Student: The target is a DUF1499 domain-containing protein from Rhodobacterales.

Target sequence: MGRFASIFAVVATAGLAWFRLAPTEPAVWHVDPLRAPVPAGSGWLLRSGDGNGDAQRFSQPPGEVLAALDDIALATPRTDRVAGSTGTGRLTYVTRSLVFGFPDYTTVQAAPAEGGTELTVFARQRFGAKDMGVNRKRVEDWMARLRKRLG

Starting minibinder: SEEEREALKALARAFLEMMGAGAILSKNYKLYKIENAYYLENEDGNKYQGEANDVKMMEALLEILQ

In silico complex, binder last:
């Protein structure tokens, strides 16, 4: 094994480890989804006016909506809370892919609205230019489960 | 050696593409910050969100390609 093969292996291992082990700085990801740029292939944004889809409305109060959503998110495989709480009206989660552990982040924000709650959802990947629809599918699944639970 | 340098450059390019920065090498791109988040916008309009250390890693990889 030559020195080049060893150096190459060290560099390759360090790079792959970065994607799996790079730490999460909560302040970077726990952002206001109303100010987020709209993803174009790297995520999915539910936001009134300009999102990839519309913000979601519920008749329940914001705390109830977020508590239900928090349960759904934490039941999702490889998903952990990064920041926030139901009391603050904003929560951010990380979900890691199965094979390489690539992190995706989902920020949800529930605000009071006429007749209940308006929910804004911002999901996006940290690495890669295209997420192949993974964040859209996760958001759609979470919204479907949320509506079923809240009834 | 020349072959070893080219192999290392190929590896660096592969990592840049996995980070979402691969197209930077061929065109001008915008790197900007909103709040604490860094965003890279490429020519096709794709945006991704990263951390400062991800940007530092991209910069180091780009130096290997020099």
């Amino acid at each position: 094994m030559g020195r080049f093969a060893s150096i190459f292996a060290v560099v390759a291992t360090a790079g792959l480890a970065w994607f799996r082990l790079a730490p999460t700085e909560p302040a970077v990801w726990h952002v206001d989804p109303l100010r987020a740029p709209v993803p174009a292939g790297s995520g999915w944004l539910l936001r009134s006016g300009d999102g990839n889809g519309d913000a979601q409305r519920f008749s329940q109060p914001p705390g109830e909506v977020l508590a239900a959503l928090d349960d759904i998110a934490l039941a999702t495989p490889r998903t952990d809370r990064v920041a926030g709480s139901t009391g603050t009206g904003r929560l951010t989660y990380v979900t890691r892919s199965l094979v390489f552990g690539f992190p995706d982040y989902t920020t949800v924000q529930a605000a009071p609205a006429e007749g209940g709650t308006e929910l804004t959802v911002f999901a996006r990947q940290r690495f890669g230019a295209k997420d192949m629809g993974v964040n859209r599918k996760r958001v759609e699944d979470w919204m479907a489960r949320l509506r079923k639970r809240l009834g | 050696s020349e072959e070893e340098r080219e192999a290392l450059k190929a590896l660096a390019r592969a990592f840049l593409e996995m980070m979402g920065a691969g197209a930077i090498l061929s065109k001008n791109y915008k790197l900007y910050k909103i709040e604490n988040a860094y965003y890279l916008e490429n020519e096709d309009g794709n945006k991704y969100q990263g951390e400062a250390n991800d940007v530092k890693m991209m910069e180091a990889l780009l130096e290997i390609l020099q």

All structures and binding effects here are predicted, not measured.

Is the first step, binder mutation N36->W, a gain, a loss or neutral for binding?

Tutor: Neutral, as predicted. In this loop, asparagine rests against target A27, and tryptophan also reaches V28. However, binder E35 loses target V31 and D32, and binder Y39 loses target P37, which may cancel any benefit. The starting design remains the current lead.

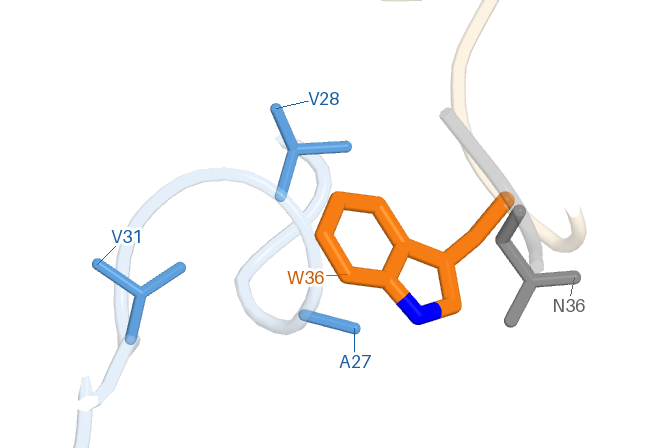
N36->W near target A27, V28 and V31, with the old binder overlaid on the new pose, the old side chain gray, the new orange and target residues blue. Throughout, dashed lines are the polar contacts of just the one model drawn; the text goes by what most predictions agree on, which may be fewer bonds.

Student: Would you call G20->S beneficial, detrimental or neutral?

Tutor: Neutral in the prediction. The loop glycine grazes target G128 and A129, while serine finds no lasting partner, and binder M19 loses its backbone hydrogen bond to target G128. Glycine stays.

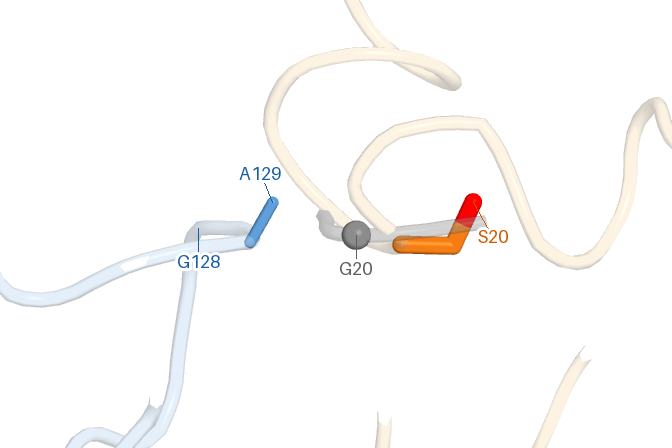
G20->S beside target G128 and A129.

Student: What is expected of A7->R against the current lead?

Tutor: Likely comparable binding, so it is not kept. From the first helix, both alanine and arginine only brush target F4 and F8.

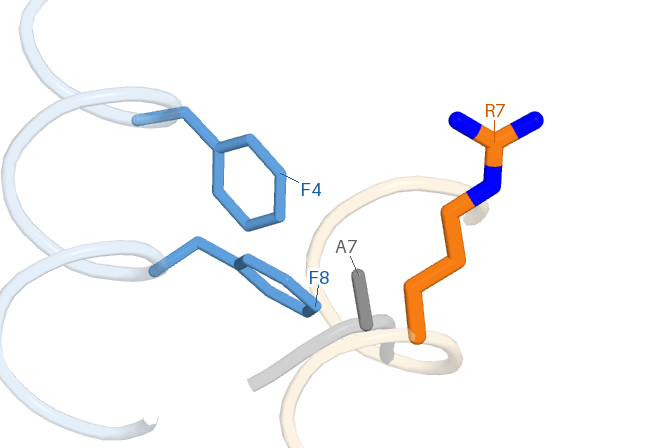
A7->R beside target F4 and F8.

Student: Is Q49->E affinity-enhancing, affinity-reducing or neutral?

Tutor: Predicted to be affinity-reducing. On the third strand, glutamine lies against target W29 and R124, hydrogen bonding to R124 and the V28 backbone. Glutamate cannot donate such bonds, which may matter, but the variant cannot be placed reliably, so its contacts are unknown.

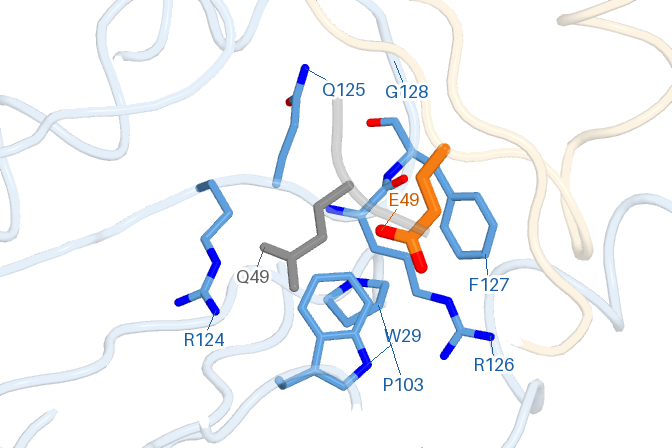
Q49->E overlaid on the earlier pose, with target W29, P103 and R124 through G128.

Student: How would you label Y48->W: gain, loss or neutral?

Tutor: A large predicted gain, and it becomes the current lead. This third-strand tyrosine skims target G128, whereas tryptophan skims R126. Binder K47 trades target P37 and S42 for A40, and binder Q49 loses its bond to target V28. These contacts do not explain so large an effect.

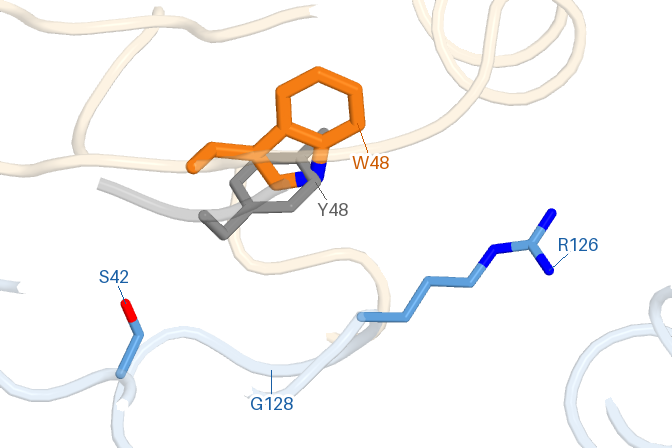
Y48->W with target S42, R126 and G128.

Student: Choose a label for E4->I + G20->I: beneficial, detrimental or neutral.

Tutor: Strongly detrimental, by prediction. In the first helix, I4 loses the glutamate's packing against target F4, while loop residue I20 only grazes target A129. The binder shifts, its L11 leaving target V11 and A12 and its F15 leaving target G15. Disturbed helix packing may be responsible, but neither mutation can be singled out.

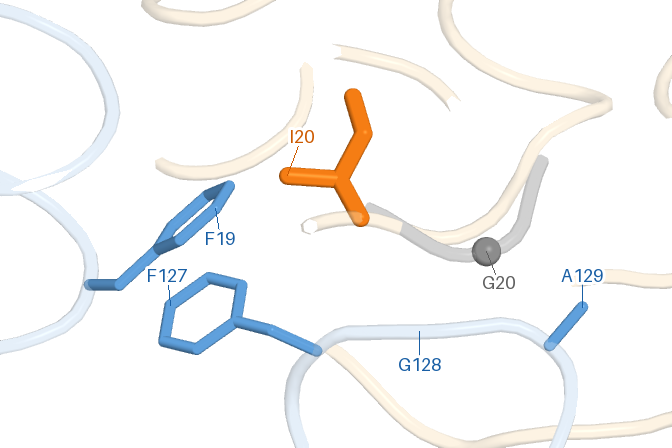
G20->I with target F19, F127, G128 and A129.

Student: How is G50->N expected to compare with the current lead?

Tutor: Binding is likely impaired. The third-strand glycine sits lightly against target V28 and W29, while asparagine hydrogen bonds to the target R126 backbone. Losses elsewhere may outweigh that: binder N36 and A37 leave target V28, and binder M19 loses its bond to target G128.

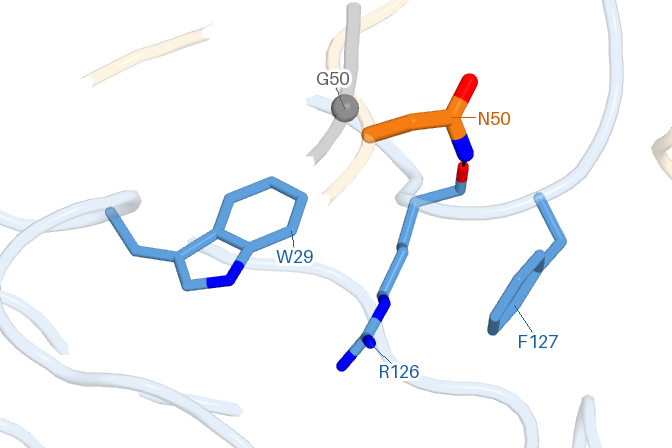
G50->N with target W29, R126 and F127.

Student: Does L11->V + W48->E enhance affinity, reduce it or leave it alone?

Tutor: It sharply reduces predicted affinity. Binder L11, in the first helix, normally nestles against target F8, V11 and A12, and binder W48 skims target R126. No dependable placement emerges for the variant. A shorter hydrophobic side chain, a charge replacing a ring, or both could be the cause.

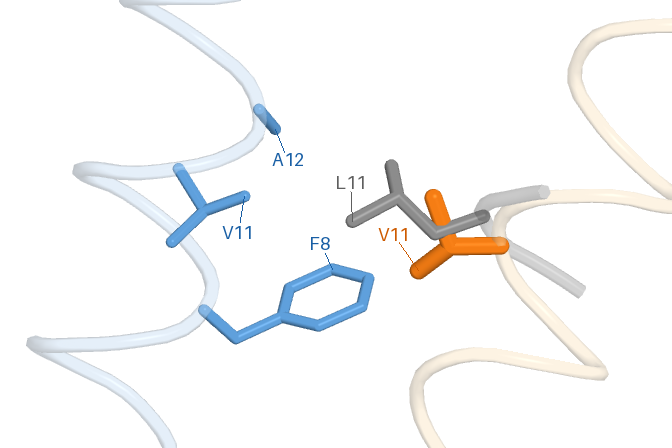
L11->V overlaid on the earlier pose, with target F8, V11 and A12.

Student: With W48 in place, is Q49->E a gain, a loss or neutral?

Tutor: A large computed loss. Glutamine's packing against target W29 and R124 disappears, and binder E35 and N36 also lose contacts. Glutamate finds no stable partner despite that arginine, so a nearby opposite charge seems insufficient here.

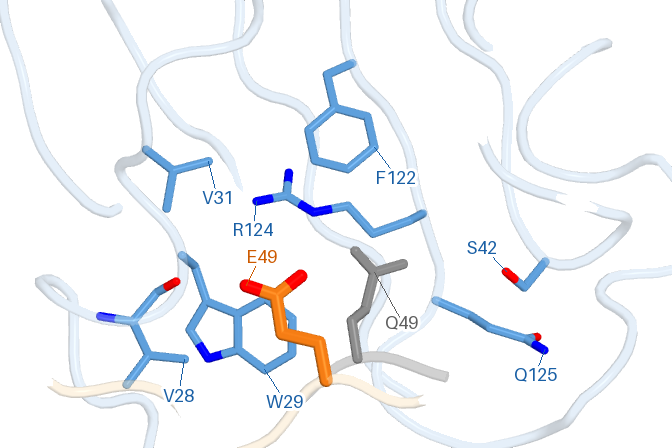
Q49->E amid target V28, W29, F122, R124 and Q125.

Student: Is E3->I + E51->F beneficial, detrimental or neutral?

Tutor: Predicted to be highly detrimental. Binder position 3 has no lasting contact either way. Loop residue E51 makes a salt bridge with target R126 and hydrogen bonds to target W29 and the E25 backbone. Phenylalanine keeps much of the packing but none of those bonds, a plausible cause, though it is not tested alone.

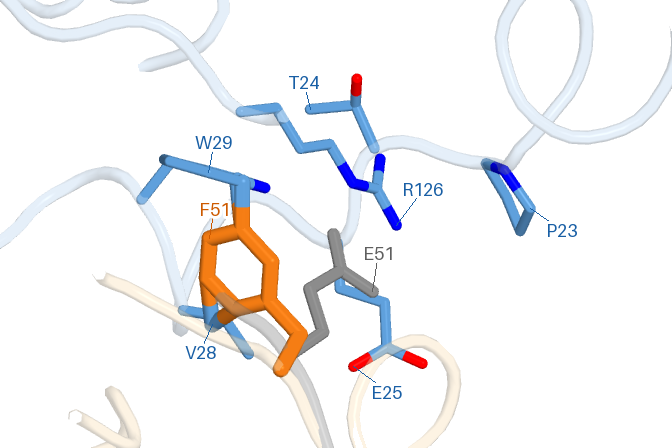
E51->F amid target E25, V28, W29 and R126.

Student: What is the expected outcome of K47->V + N53->E?

Tutor: Likely improved binding, and both mutations join the current lead. On the third strand, lysine bonds to the target V38 backbone and meets A40, whereas valine only brushes A40 and S42. In the third helix, E53 gains packing against target W18 that asparagine lacks. Binder Q49 also regains its bonds to target V28 and R124. The credit cannot be divided.

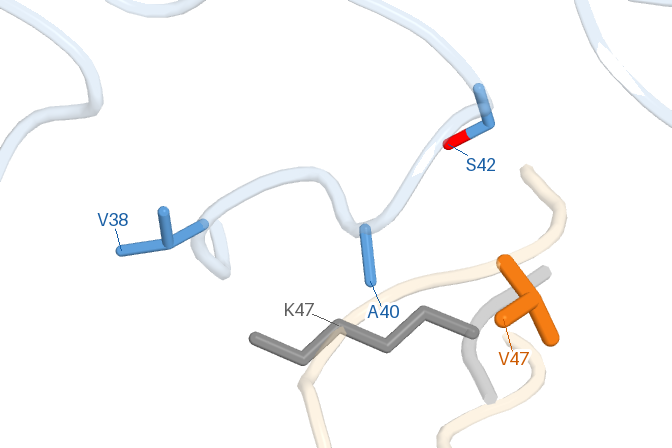
K47->V with target V38, A40 and S42.

Student: Classify I34->P + E51->M as affinity-enhancing, affinity-reducing or neutral.

Tutor: Strongly affinity-reducing, as modelled. In the first strand, proline gives up isoleucine's contact with target R35. Methionine fits against target T24, E25, V28, W29 and R126 but lacks glutamate's polar bonds. As with phenylalanine, packing may be a poor substitute, although proline could also distort the strand.

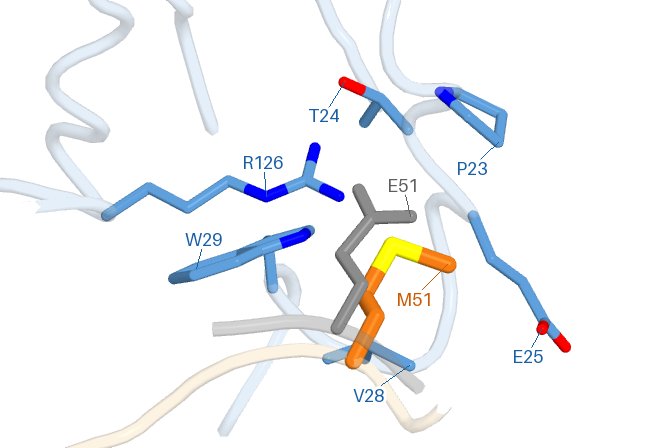
E51->M amid target T24, E25, V28, W29 and R126.

Student: Gain, loss or neutral for Y39->E?

Tutor: A large predicted loss. The second-strand tyrosine rests on target P37, while glutamate holds nothing steadily, and binder I34 and E35 lose contacts too. Proline's nonpolar ring probably suits an aromatic partner better than a charged one.

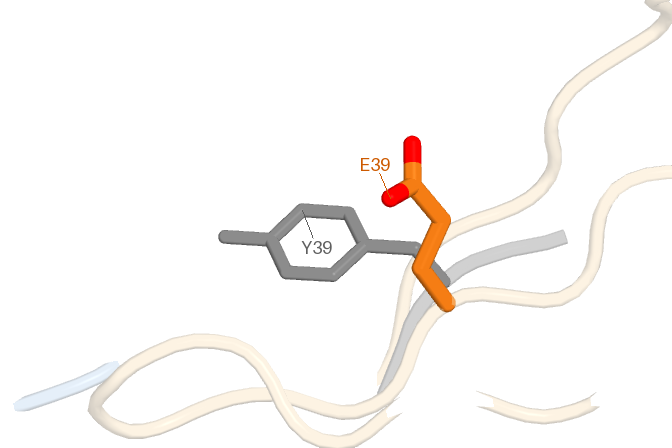
Y39->E with the old binder overlaid on the new pose and no target residue near enough to draw.

Student: Which fits G50->H: beneficial, detrimental or neutral?

Tutor: Beneficial in the prediction, so it enters the current lead. Where glycine grazes target V28 and W29, histidine bonds to the target R126 backbone and lies against R126 and F127. Binder M18, M19 and Y39 gain target F102, F127 and F122, respectively. Asparagine makes that backbone bond too, so the ring's packing may be the difference.

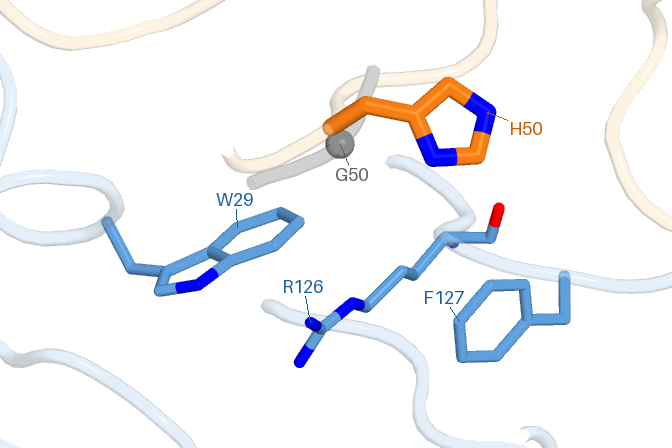
G50->H with target W29, R126 and F127.

Student: How should E4->V + A37->V fare against the current lead?

Tutor: Binding is expected to be impaired. Binder position 4 meets target F4 either way. On the second strand, V37 presses against target V28 and V31, which alanine only skims, but binder N36 loses V28. Crowding is possible, though the contacts give no clear explanation.

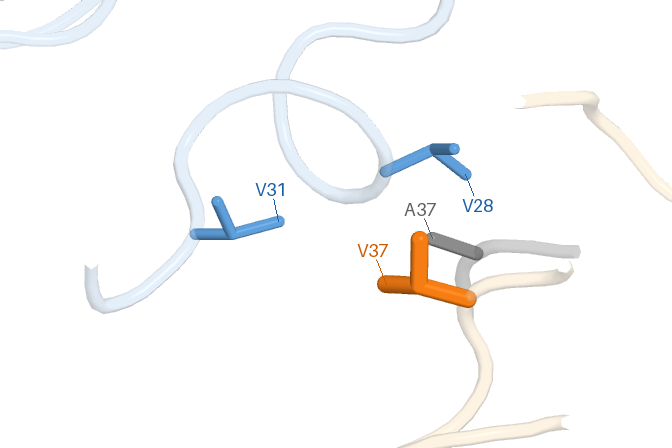
A37->V beside target V28 and V31.

Student: Is Q49->P enhancing, reducing or neutral for affinity?

Tutor: It reduces computed affinity. Proline keeps glutamine's packing against target W29 and R124, but loses its hydrogen bonds to target V28, R124 and Q125. Having neither a side-chain amide nor a backbone NH probably makes it a poor fit for this strand.

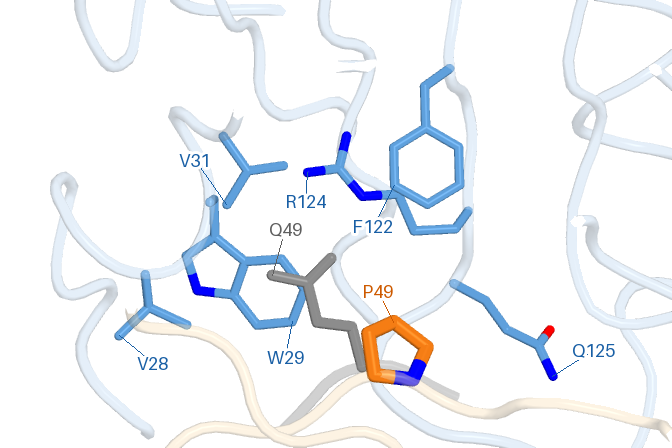
Q49->P amid target V28, W29, R124 and Q125.

Student: Label E35->R as a gain, a loss or neutral.

Tutor: Predicted neutral, and not kept. The binder's loop glutamate forms a salt bridge with target R35, while arginine puts like charges together. That pairing apparently contributes little.

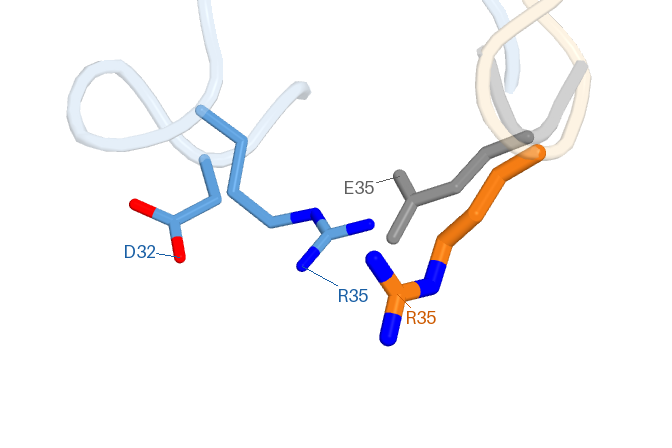
Binder E35->R beside target D32 and R35.

Student: Which design ranks highest overall?

Tutor: The one carrying K47->V + Y48->W + G50->H + N53->E. It is predicted to bind far better than the start, with a confidently modelled interface.

Its sequence: SEEEREALKALARAFLEMMGAGAILSKNYKLYKIENAYYLENEDGNVWQHEAEDVKMMEALLEILQ

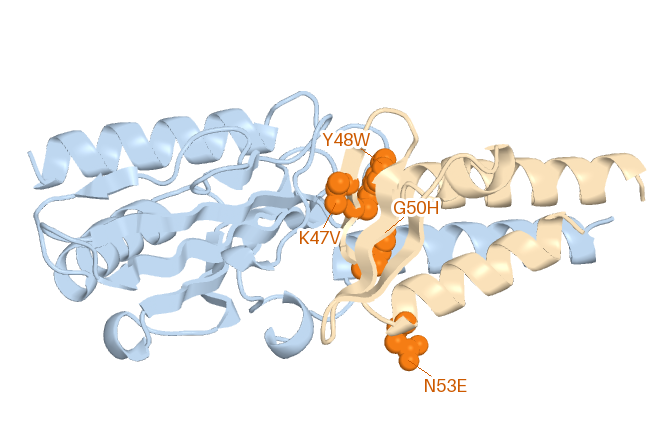
The final complex, with the target pale blue, the binder pale orange and side chains that differ from the start as orange spheres.

Student: What does this target want from a binder?

Tutor: The predictions favor a hydrophobic helix face, with binder L8, L11, F15, M18 and M19 covering the target helix from F8 to F19. They favor rings at binder Y39, against target P37 and F122, and H50, against target R126 and F127. They also favor binder W48, which in the final complex meets target Q125 and bonds to the G128 backbone.

Around target W29, R124 and R126, they favor specific polar groups: an amide at binder 49 and probably a carboxylate at 51. Binder D54, never varied, also pairs with target R126. Binder V47 and E53 are supported only together.

They disfavor glutamate at binder 39 or 49, proline at 49 and asparagine at 50. Paired mutations also caution against hydrophobic replacements for binder E4 or E51, shrinking L11, and adding branched bulk at 20 or 37.